User: The target is a YCII-related domain-containing protein from Actinomycetes: MRYLVTLKVTAQPDGPPPADLMDAIMKLGQEATESGSLLDTGGLAPSSEGARVEISGGRLIVSDGPFAEAKEMISYALYEVRSKEEAVEWASRFVRLHRDLWPGWEGEADVLRLFGPADFAPPA

The starting design is an antibody Fv: VH: EVQLVQSGAEVKKPGASVKVSCKASGYTFAGYRMHWVRQAPGQGLEWIGGIKPRLRETFYRRKFQGRVTMTADTSTSTVYMELSSLRSEDTAVYYCARGLVFFPNVLAYWGQGTLVTVSS VL: DVQVTQSPSSLSASVGDRVTITCRSSQSVKDFLGFDLLSWYLHKPGKAPQLLIYEASTRASGVPDRFSGSGSGTDFTLTISSLQPEDFATYYCQQGYGSPITFGQGTKVEIK

The predicted pose of the binder on its target:
């Protein structure tokens, strides 16, 4: 089963990320990749560098960021795991490292089931 | 132990193509971005492009767009870079280099390099 | 494109000297998480480049303590606290924030 995990940061301390946090994140990412669980991951630029494309009242509307959201999505991870609980455990380990090694950091990770072509019945 | 082993030196004529291989071992090949970087004689390092092997997603420096193709064979853990329409200024040592998981543009492991000489 | 410029282009030094190389990017290379996506490499003729420092200040595994990186945003420094015979090489900074990835022009450190 595939899960998309998205990270949002709600409070980030001033200054650079601590060196021990960086080391721990690198180790966790390597572990997840070597086990076959982590398929892809990436960082996102701020929404101020983005755009929104929407249909409203049948009209195409294109607007530049930033978006009117309380929390910026800053990264994603794509997991291949056997259950939601496994994806939650990977996400939990990630956010606990930030809690433990970067005082004042606050954030949340959404764990969302991702469906692909293999999750649907073939056409008759 | 992470190892990247590249194919041997090549001598080519202008207008030809070259295909350089980079065989990976000691890690989960598909999980890491692979980059290609070159150094022409007397010059600095120049990034050519890269590939995400699992997704087969490629990204090329604009200067090489249309002349470079990068492919990956997960069954042999090998990345290939093919450069076409060779010119004398393409004479360089070509390196493959592997990224990190959360910092994929950090070139942490390098192949030994492949000299490509383009001469009349 | 994000450009990175090194200074000096070359320098001569003796074993035991403190060496400082600077790198300036044309725009901030700090990502949304606060990581400065700036790396330093050592390159000797006939050898593959070697990662020294990534994310401005994090020393790569196996790199001696005499190598340190500092800086943030647009201005970065590589320091070699006491130059050793094996440190005579060309050094490159590299930004990993933007596409394309770009390297500085290099700083050649030569024996005096």
């Amino acid at each position: 089963m595939r899960y998309l995990v998205t990270l949002k940061v709600t409070a980030q301390p001033d200054g650079p990320p601590p060196a021990d946090l960086m080391d721990a994140i690198m180790k966790l990412g390597q572990e997840a990749t070597e086990s076959g669980s982590l398929l892809d991951t990436g960082g996102l630029a701020p929404s101020s560098e983005g755009a929104r494309v929407e249909i409203s009242g049948g009209r195409l509307i294109v607007s530049d960021g930033p978006f009117a959201e309380a929390k910026e999505m800053i990264s994603y991870a794509l997991y291949e795991v056997r259950s939601k609980e496994e994806a939650v455990e990977w996400a939990s380990r990630f956010v606990r490292l930030h809690r433990d090694l970067w005082p004042g950091w606050e954030g949340e990770a959404d764990v969302l089931r991702l469906f692909g072509p293999a999750d649907f019945a073939p056409p008759a | 132990e992470v190892q990247l082993v590249q194919s041997g030196a090549e001598v080519k004529k202008p207008g030809a193509s070259v295909k350089v291989s980079c065989k990976a071992s000691g890690y989960t090949f598909a999980g890491y971005r692979m980059h290609w970087v070159r150094q022409a004689p007397g010059q600095g390092l120049e990034w050519i492009g890269g590939i995400k092997p699992r997704l087969r997603e490629t990204f090329y420096r604009r200067k090489f767009q249309g002349r470079v193709t990068m492919t990956a064979d997960t069954s042999t853990s090998t990345v290939y870079m093919e450069l076409s329409s060779l010119r004398s200024e393409d004479t360089a040592v070509y390196y493959c280099a592997r990224g990190l998981v959360f910092f994929p543009n950090v070139l942490a492991y390098w192949g030994q390099g492949t000299l490509v000489t383009v001469s009349s | 494109d994000v450009q990175v410029t090194q200074s000096p282009s070359s320098l001569s030094a003796s074993v035991g000297d403190r060496v400082t190389i600077t790198c300036r990017s044309s725009q901030s290379v700090k990502d949304f998480l606060g990581f400065d996506l700036l790396s330093w490499y050592l390159h000797k003729p006939g050898k593959a480049p070697q990662l020294l420092i990534y994310e401005a200040s994090t020393r790569a595994s196996g790199v001696p303590d005499r190598f340190s990186g500092s800086g943030s945003g647009t201005d970065f420094t590589l320091t070699i606290s006491s130059l050793q015979p094996e440190d005579f090489a060309t050094y490159y900074c590299q930004q990993g924030y933007g596409s394309p990835i770009t390297f500085g022009q290099g700083t050649k450190v030569e024996i005096k």

How does it sit on the target?

Model: All structures and binding outcomes here are computed predictions, not measurements. Numbering is sequential along each chain.

VH Leu100 through Phe103, in CDR-H3, lie against the target's helical Met22, Ile25, Met26, Gly29 and Thr33. VH Thr28 and Tyr32 hydrogen-bond to target Glu34, and VH Lys52 forms a salt bridge with target Asp40. VL borders target Met22 and reaches nearby loops.

User: What does VH Phe102Ser do? The ring rests on target Ile25, Gly29, Thr41 and Phe94.

Model: It is predicted to weaken binding, and no reliable pose emerges. Serine is probably too small and polar for this largely hydrophobic patch.

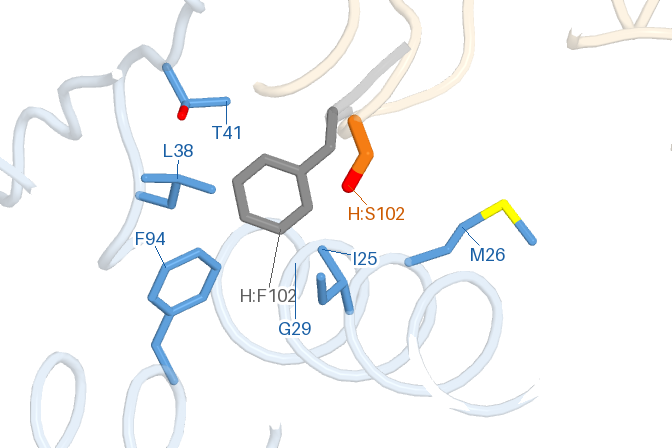
VH Phe102Ser, with the old side chain gray, the new one orange and target residues, including Ile25 and Phe94, blue. In every panel, a dashed line is a polar contact in that particular model; some don't hold up in repeat predictions, and the text doesn't count them.

User: And VL Glu55Ile, in CDR-L2, where glutamate lies against target Met22?

Model: The prediction is about level with the parent sequence. Isoleucine only grazes target Met22, while VH Phe102 picks up target Met26. Extra hydrophobicity seems to buy nothing without a close fit, and glutamate stays.

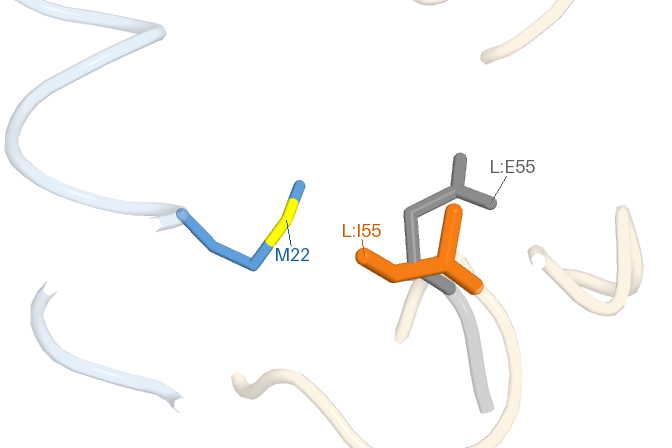
VL Glu55Ile beside target Met22.

User: What about VH Gly31Pro + VL Tyr54Val? The CDR-H1 glycine brushes target Thr33, and the framework tyrosine contacts target Met22.

Model: The pair comes out behind in the prediction, without a dependable pose. Proline may strain the loop, or valine may lack the ring's reach; this trial cannot separate them.

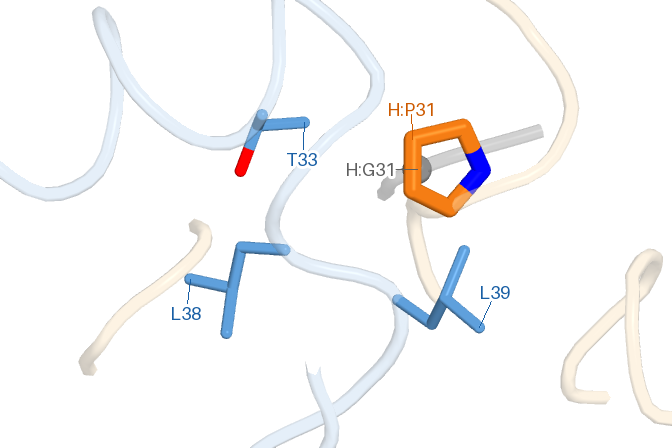
VH Gly31Pro near target Thr33, Leu38 and Leu39.

User: And VH Gly31His + VH Phe102Tyr, changing the glycine by target Thr33 and the ring on target Ile25 and Phe94?

Model: Together they are predicted to weaken binding, and the Fv cannot be placed with confidence. Histidine might crowd its loop, or tyrosine's hydroxyl might be buried without a partner.

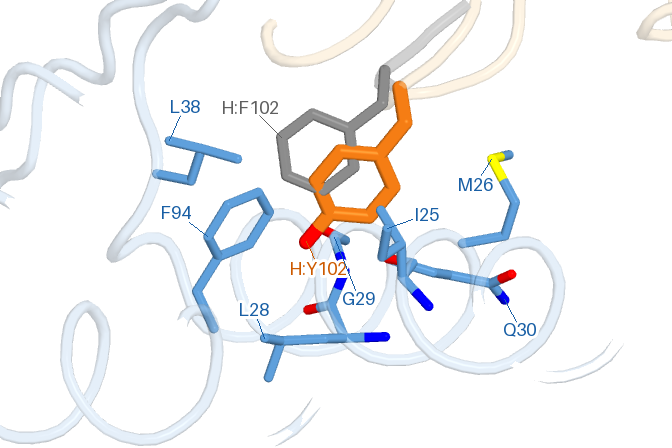
VH Phe102Tyr laid onto the parent sequence's pose, near target Ile25, Gly29 and Phe94.

User: In CDR-H2, VH Arg54 hydrogen-bonds to the backbone of target Leu38 and Leu39 and leans on the latter. How does VH Arg54Phe fare?

Model: It comes out behind in the prediction, and its placement is uncertain. A phenyl ring cannot donate those hydrogen bonds, which is the likely cost.

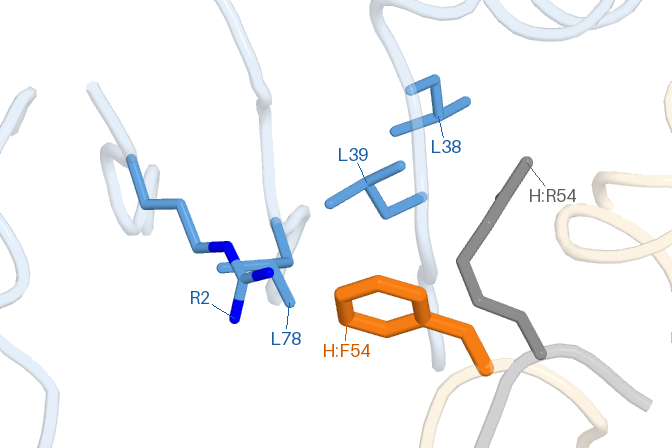
VH Arg54Phe near target Leu38 and Leu39.

User: What does VL Thr58Arg do? That CDR-L2 threonine touches target Met22.

Model: Predicted binding is essentially unchanged, so threonine stays. Arginine keeps the contact, hydrogen-bonds to the backbone of target Ala19 and forms a salt bridge with target Asp23. The cost of desolvating and ordering a long, charged side chain may cancel those gains.

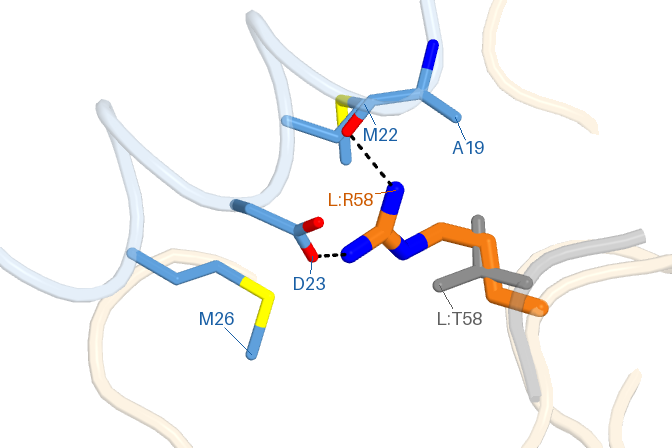
VL Thr58Arg with target Ala19, Met22 and Asp23.

User: How about VH Gly31Lys + VH Tyr32Gly? The glycine skims target Thr33, while the tyrosine rests on it and hydrogen-bonds to target Glu34.

Model: This pair is predicted to weaken binding and gives no trustworthy pose. Removing the tyrosine's ring and hydroxyl is a plausible cause, though lysine may contribute.

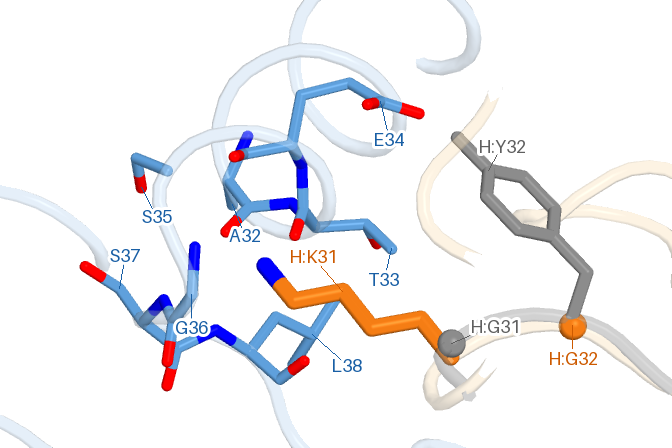
VH Gly31Lys + VH Tyr32Gly laid onto the parent sequence's pose, near target Thr33 and Glu34.

User: And VH Tyr27Leu + VH Gly31Asp? The old residues make only glancing contact with target Glu34 and Thr33, respectively.

Model: They come out behind in the prediction, with the pose unresolved. VH Tyr27 may support the shape of CDR-H1, or aspartate may be repelled by target Glu34. Neither mutation can be blamed individually.

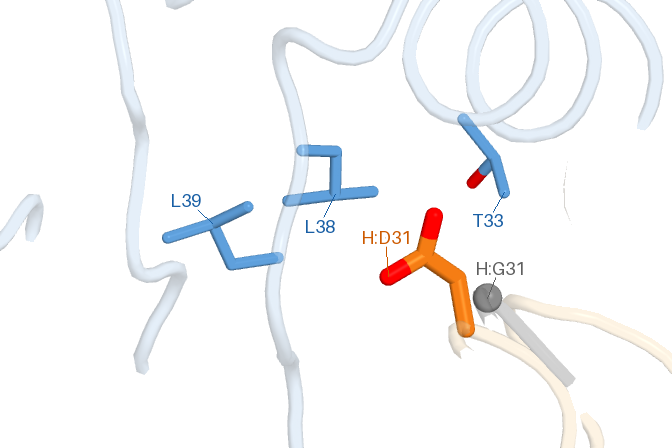
VH Gly31Asp laid onto the parent sequence's pose, near target Thr33, Leu38 and Leu39.

User: What happens with VH Phe102Leu, replacing the ring that meets target Ile25, Gly29, Thr41 and Phe94?

Model: It comes out about even in the prediction, and phenylalanine stays. Leucine sits against target Ile25 and Met26. VH Val101 gains target Gln30 and VL Phe35 gains target Ile25, while VL Leu33 loses its backbone hydrogen bond to target Gln12. Set beside serine, this suggests that the position needs hydrophobic bulk more than aromaticity.

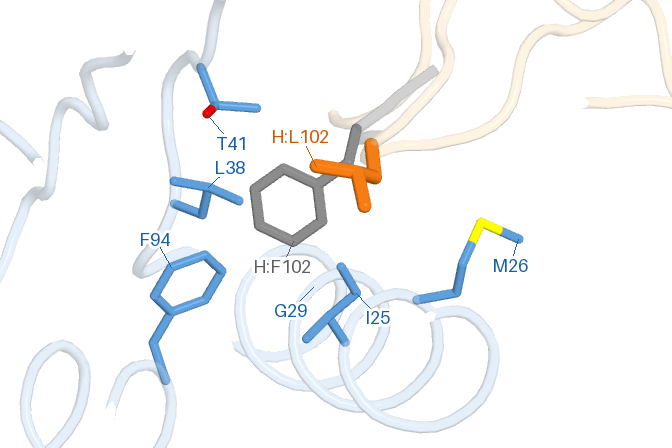
VH Phe102Leu with target Ile25, Met26 and Phe94.

User: In CDR-L1, VL Phe32 lies on target Pro46, Glu72 and Ile74. What about VL Phe32Leu?

Model: Predicted binding hardly moves, and the mutation is not kept. Leucine holds target Pro46 and Ile74 but lets go of Glu72. Again VL Phe35 gains target Ile25 and VL Leu33 loses its bond to target Gln12. A smaller hydrophobic side chain apparently suffices.

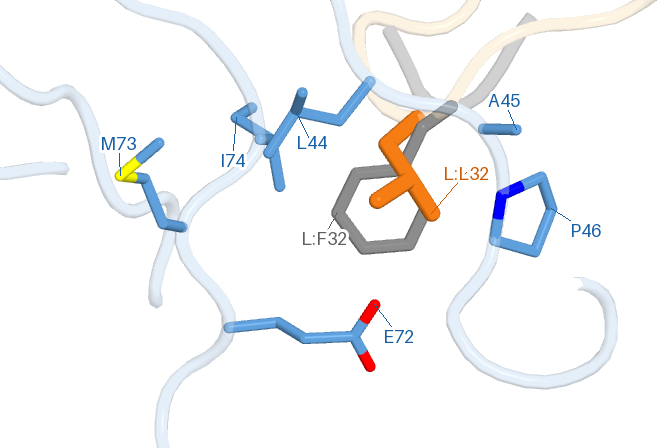
VL Phe32Leu with target Pro46, Glu72 and Ile74.

User: And VL Leu37Ser? That CDR-L1 leucine has no consistent contact with the target.

Model: It is predicted to strengthen binding by a large margin and becomes the parent sequence. Serine makes no lasting contact either. Elsewhere, VH Phe102 gains target Leu38, VH Phe103 gains target Ile25, and VL Phe35 gains target Trp102. VH Thr28 and Leu55 stop nestling against target Glu34 and Asp40, respectively, and VH Arg54 loses its bond to target Leu38. The effect looks indirect: a smaller residue may let neighboring aromatic side chains settle onto the hydrophobic surface.

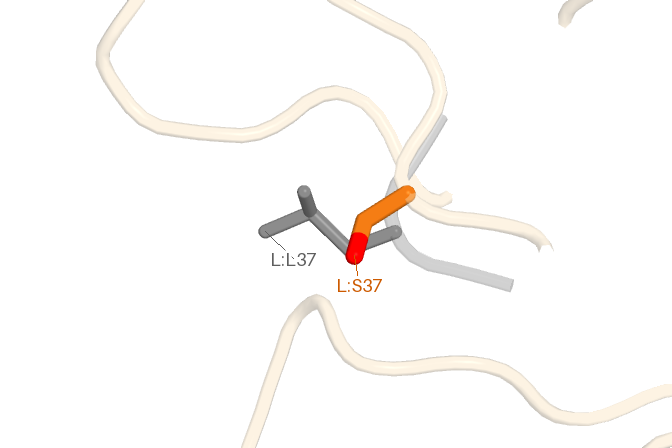
VL Leu37Ser, with no target residue close enough to be drawn.

User: What does VH Tyr32Val do in this background? The tyrosine still rests on target Thr33 and bonds to target Glu34.

Model: It comes out behind the new parent sequence in the prediction. Valine scarcely reaches target Thr33 and has no hydroxyl for Glu34. VH Thr28 trades its hydrogen bonds to target Glu34 for packing against Thr33 and Glu34, and VH Arg54 shifts its bond from target Leu39 to Leu38. Tyrosine's length and hydroxyl probably anchor this polar edge.

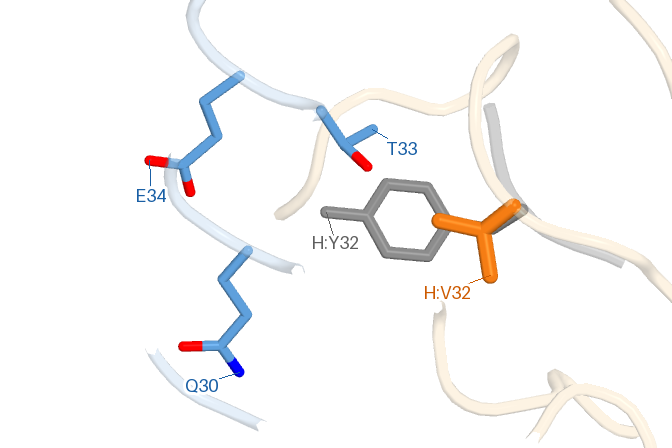
VH Tyr32Val with target Gln30, Thr33 and Glu34.

User: How about VH Thr58Ala, at a CDR-H2 position with no stable target contact?

Model: The prediction stays level. Alanine does not engage the target either, so this side chain probably matters little to the interface. Threonine is retained.

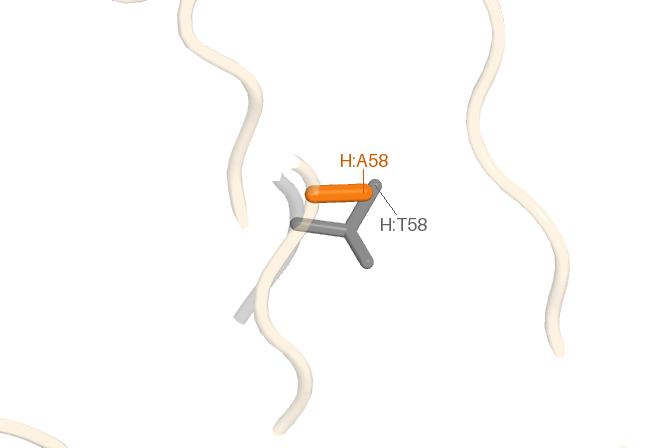
VH Thr58Ala, with no target residue near enough to show.

User: And VH Pro53Ile + VH Phe103Trp? The proline has no regular target contact, while the phenylalanine covers target Met22, Ile25 and Met26.

Model: The pair is predicted to strengthen binding, and both mutations carry forward. Tryptophan meets the same residues, and isoleucine stays off the target. The broader ring may cover the flexible methionines more fully, or replacing proline may relax CDR-H2; the credit cannot be divided.

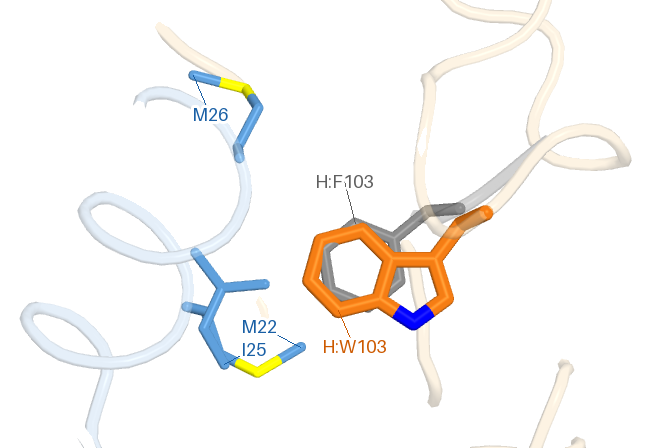
VH Phe103Trp with target Met22, Ile25 and Met26.

User: VH Leu100 leans on target Met26. What does VH Leu100Tyr do?

Model: It comes out ahead in the prediction and joins the parent sequence. Tyrosine still lies on target Met26. The VH Gly31 backbone now hydrogen-bonds to target Thr33, and VH Arg54 bonds to that threonine's backbone and side chain, while VH Thr28 loses its bonds to target Glu34. Aromatic rings pair well with methionine, and a small shift toward target Thr33 may also help.

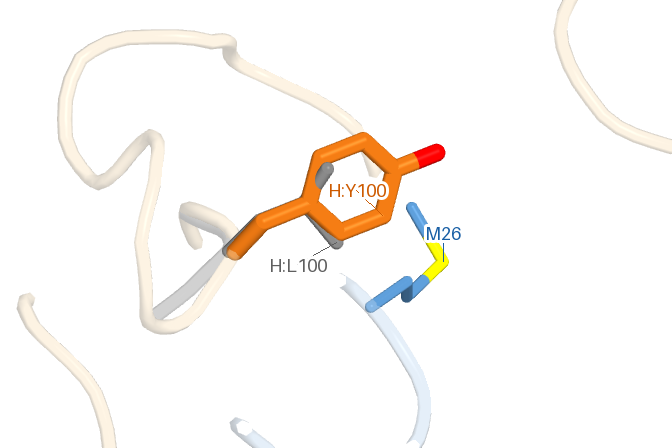
VH Leu100Tyr beside target Met26.

User: What about VH Val101Ile + VL Lys30Tyr? The valine fits against target Gly29 and Thr33, and the lysine just brushes target Gln12 and Met73.

Model: They are predicted to weaken binding greatly. Isoleucine keeps valine's contacts and tyrosine hydrogen-bonds to target Gln12. However, VH Gly31 loses its bond to target Thr33, and VH Tyr32 loses both target Thr33 and Glu34. Isoleucine's extra bulk might pry CDR-H1 off the helix, although the VL mutation could also be responsible.

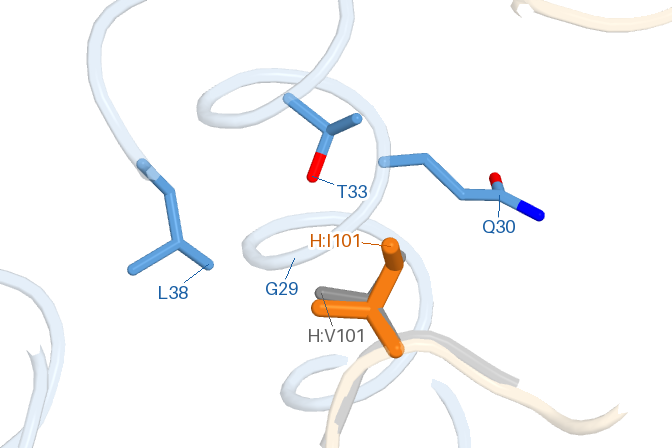
VH Val101Ile with target Gly29, Gln30 and Thr33.

User: Which design is best overall, and what does this target want?

Model: The best carries VL Leu37Ser + VH Pro53Ile + VH Phe103Trp + VH Leu100Tyr. It comes out far ahead of the start in the prediction, with a confidently modelled interface.

Its sequence is: VH: EVQLVQSGAEVKKPGASVKVSCKASGYTFAGYRMHWVRQAPGQGLEWIGGIKIRLRETFYRRKFQGRVTMTADTSTSTVYMELSSLRSEDTAVYYCARGYVFWPNVLAYWGQGTLVTVSS VL: DVQVTQSPSSLSASVGDRVTITCRSSQSVKDFLGFDSLSWYLHKPGKAPQLLIYEASTRASGVPDRFSGSGSGTDFTLTISSLQPEDFATYYCQQGYGSPITFGQGTKVEIK

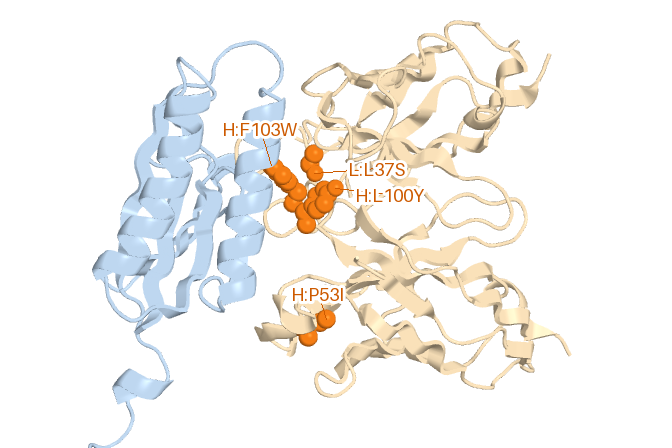
The final complex, with the target pale blue, the binder pale orange and side chains that differ from the start as orange spheres.

The predictions favor a hydrophobic CDR-H3 along the target's helix: broad aromatics at VH 100 on Met26 and at VH 103 on Met22, Ile25 and Met26, compact valine at VH 101 against Gly29, and phenylalanine or leucine at VH 102. VL Phe35 extends this surface to target Trp102, apparently helped by a small serine at VL 37. In the final model, VL Phe32 lies on the target's strands at Gly42 to Leu44 and Ser75.

At the edge, they favor keeping polar partners: VH Tyr32 for target Thr33 and Glu34, and VH Arg54 for target Thr33 and the Leu38 backbone. VH Lys52, never varied, keeps its salt bridge with target Asp40.

They disfavor a small polar residue at VH 102 and the loss of hydrogen bonding at VH 32 or 54. Replacing VH Gly31 or enlarging VH Val101 also looks risky, though each is tested only alongside another mutation.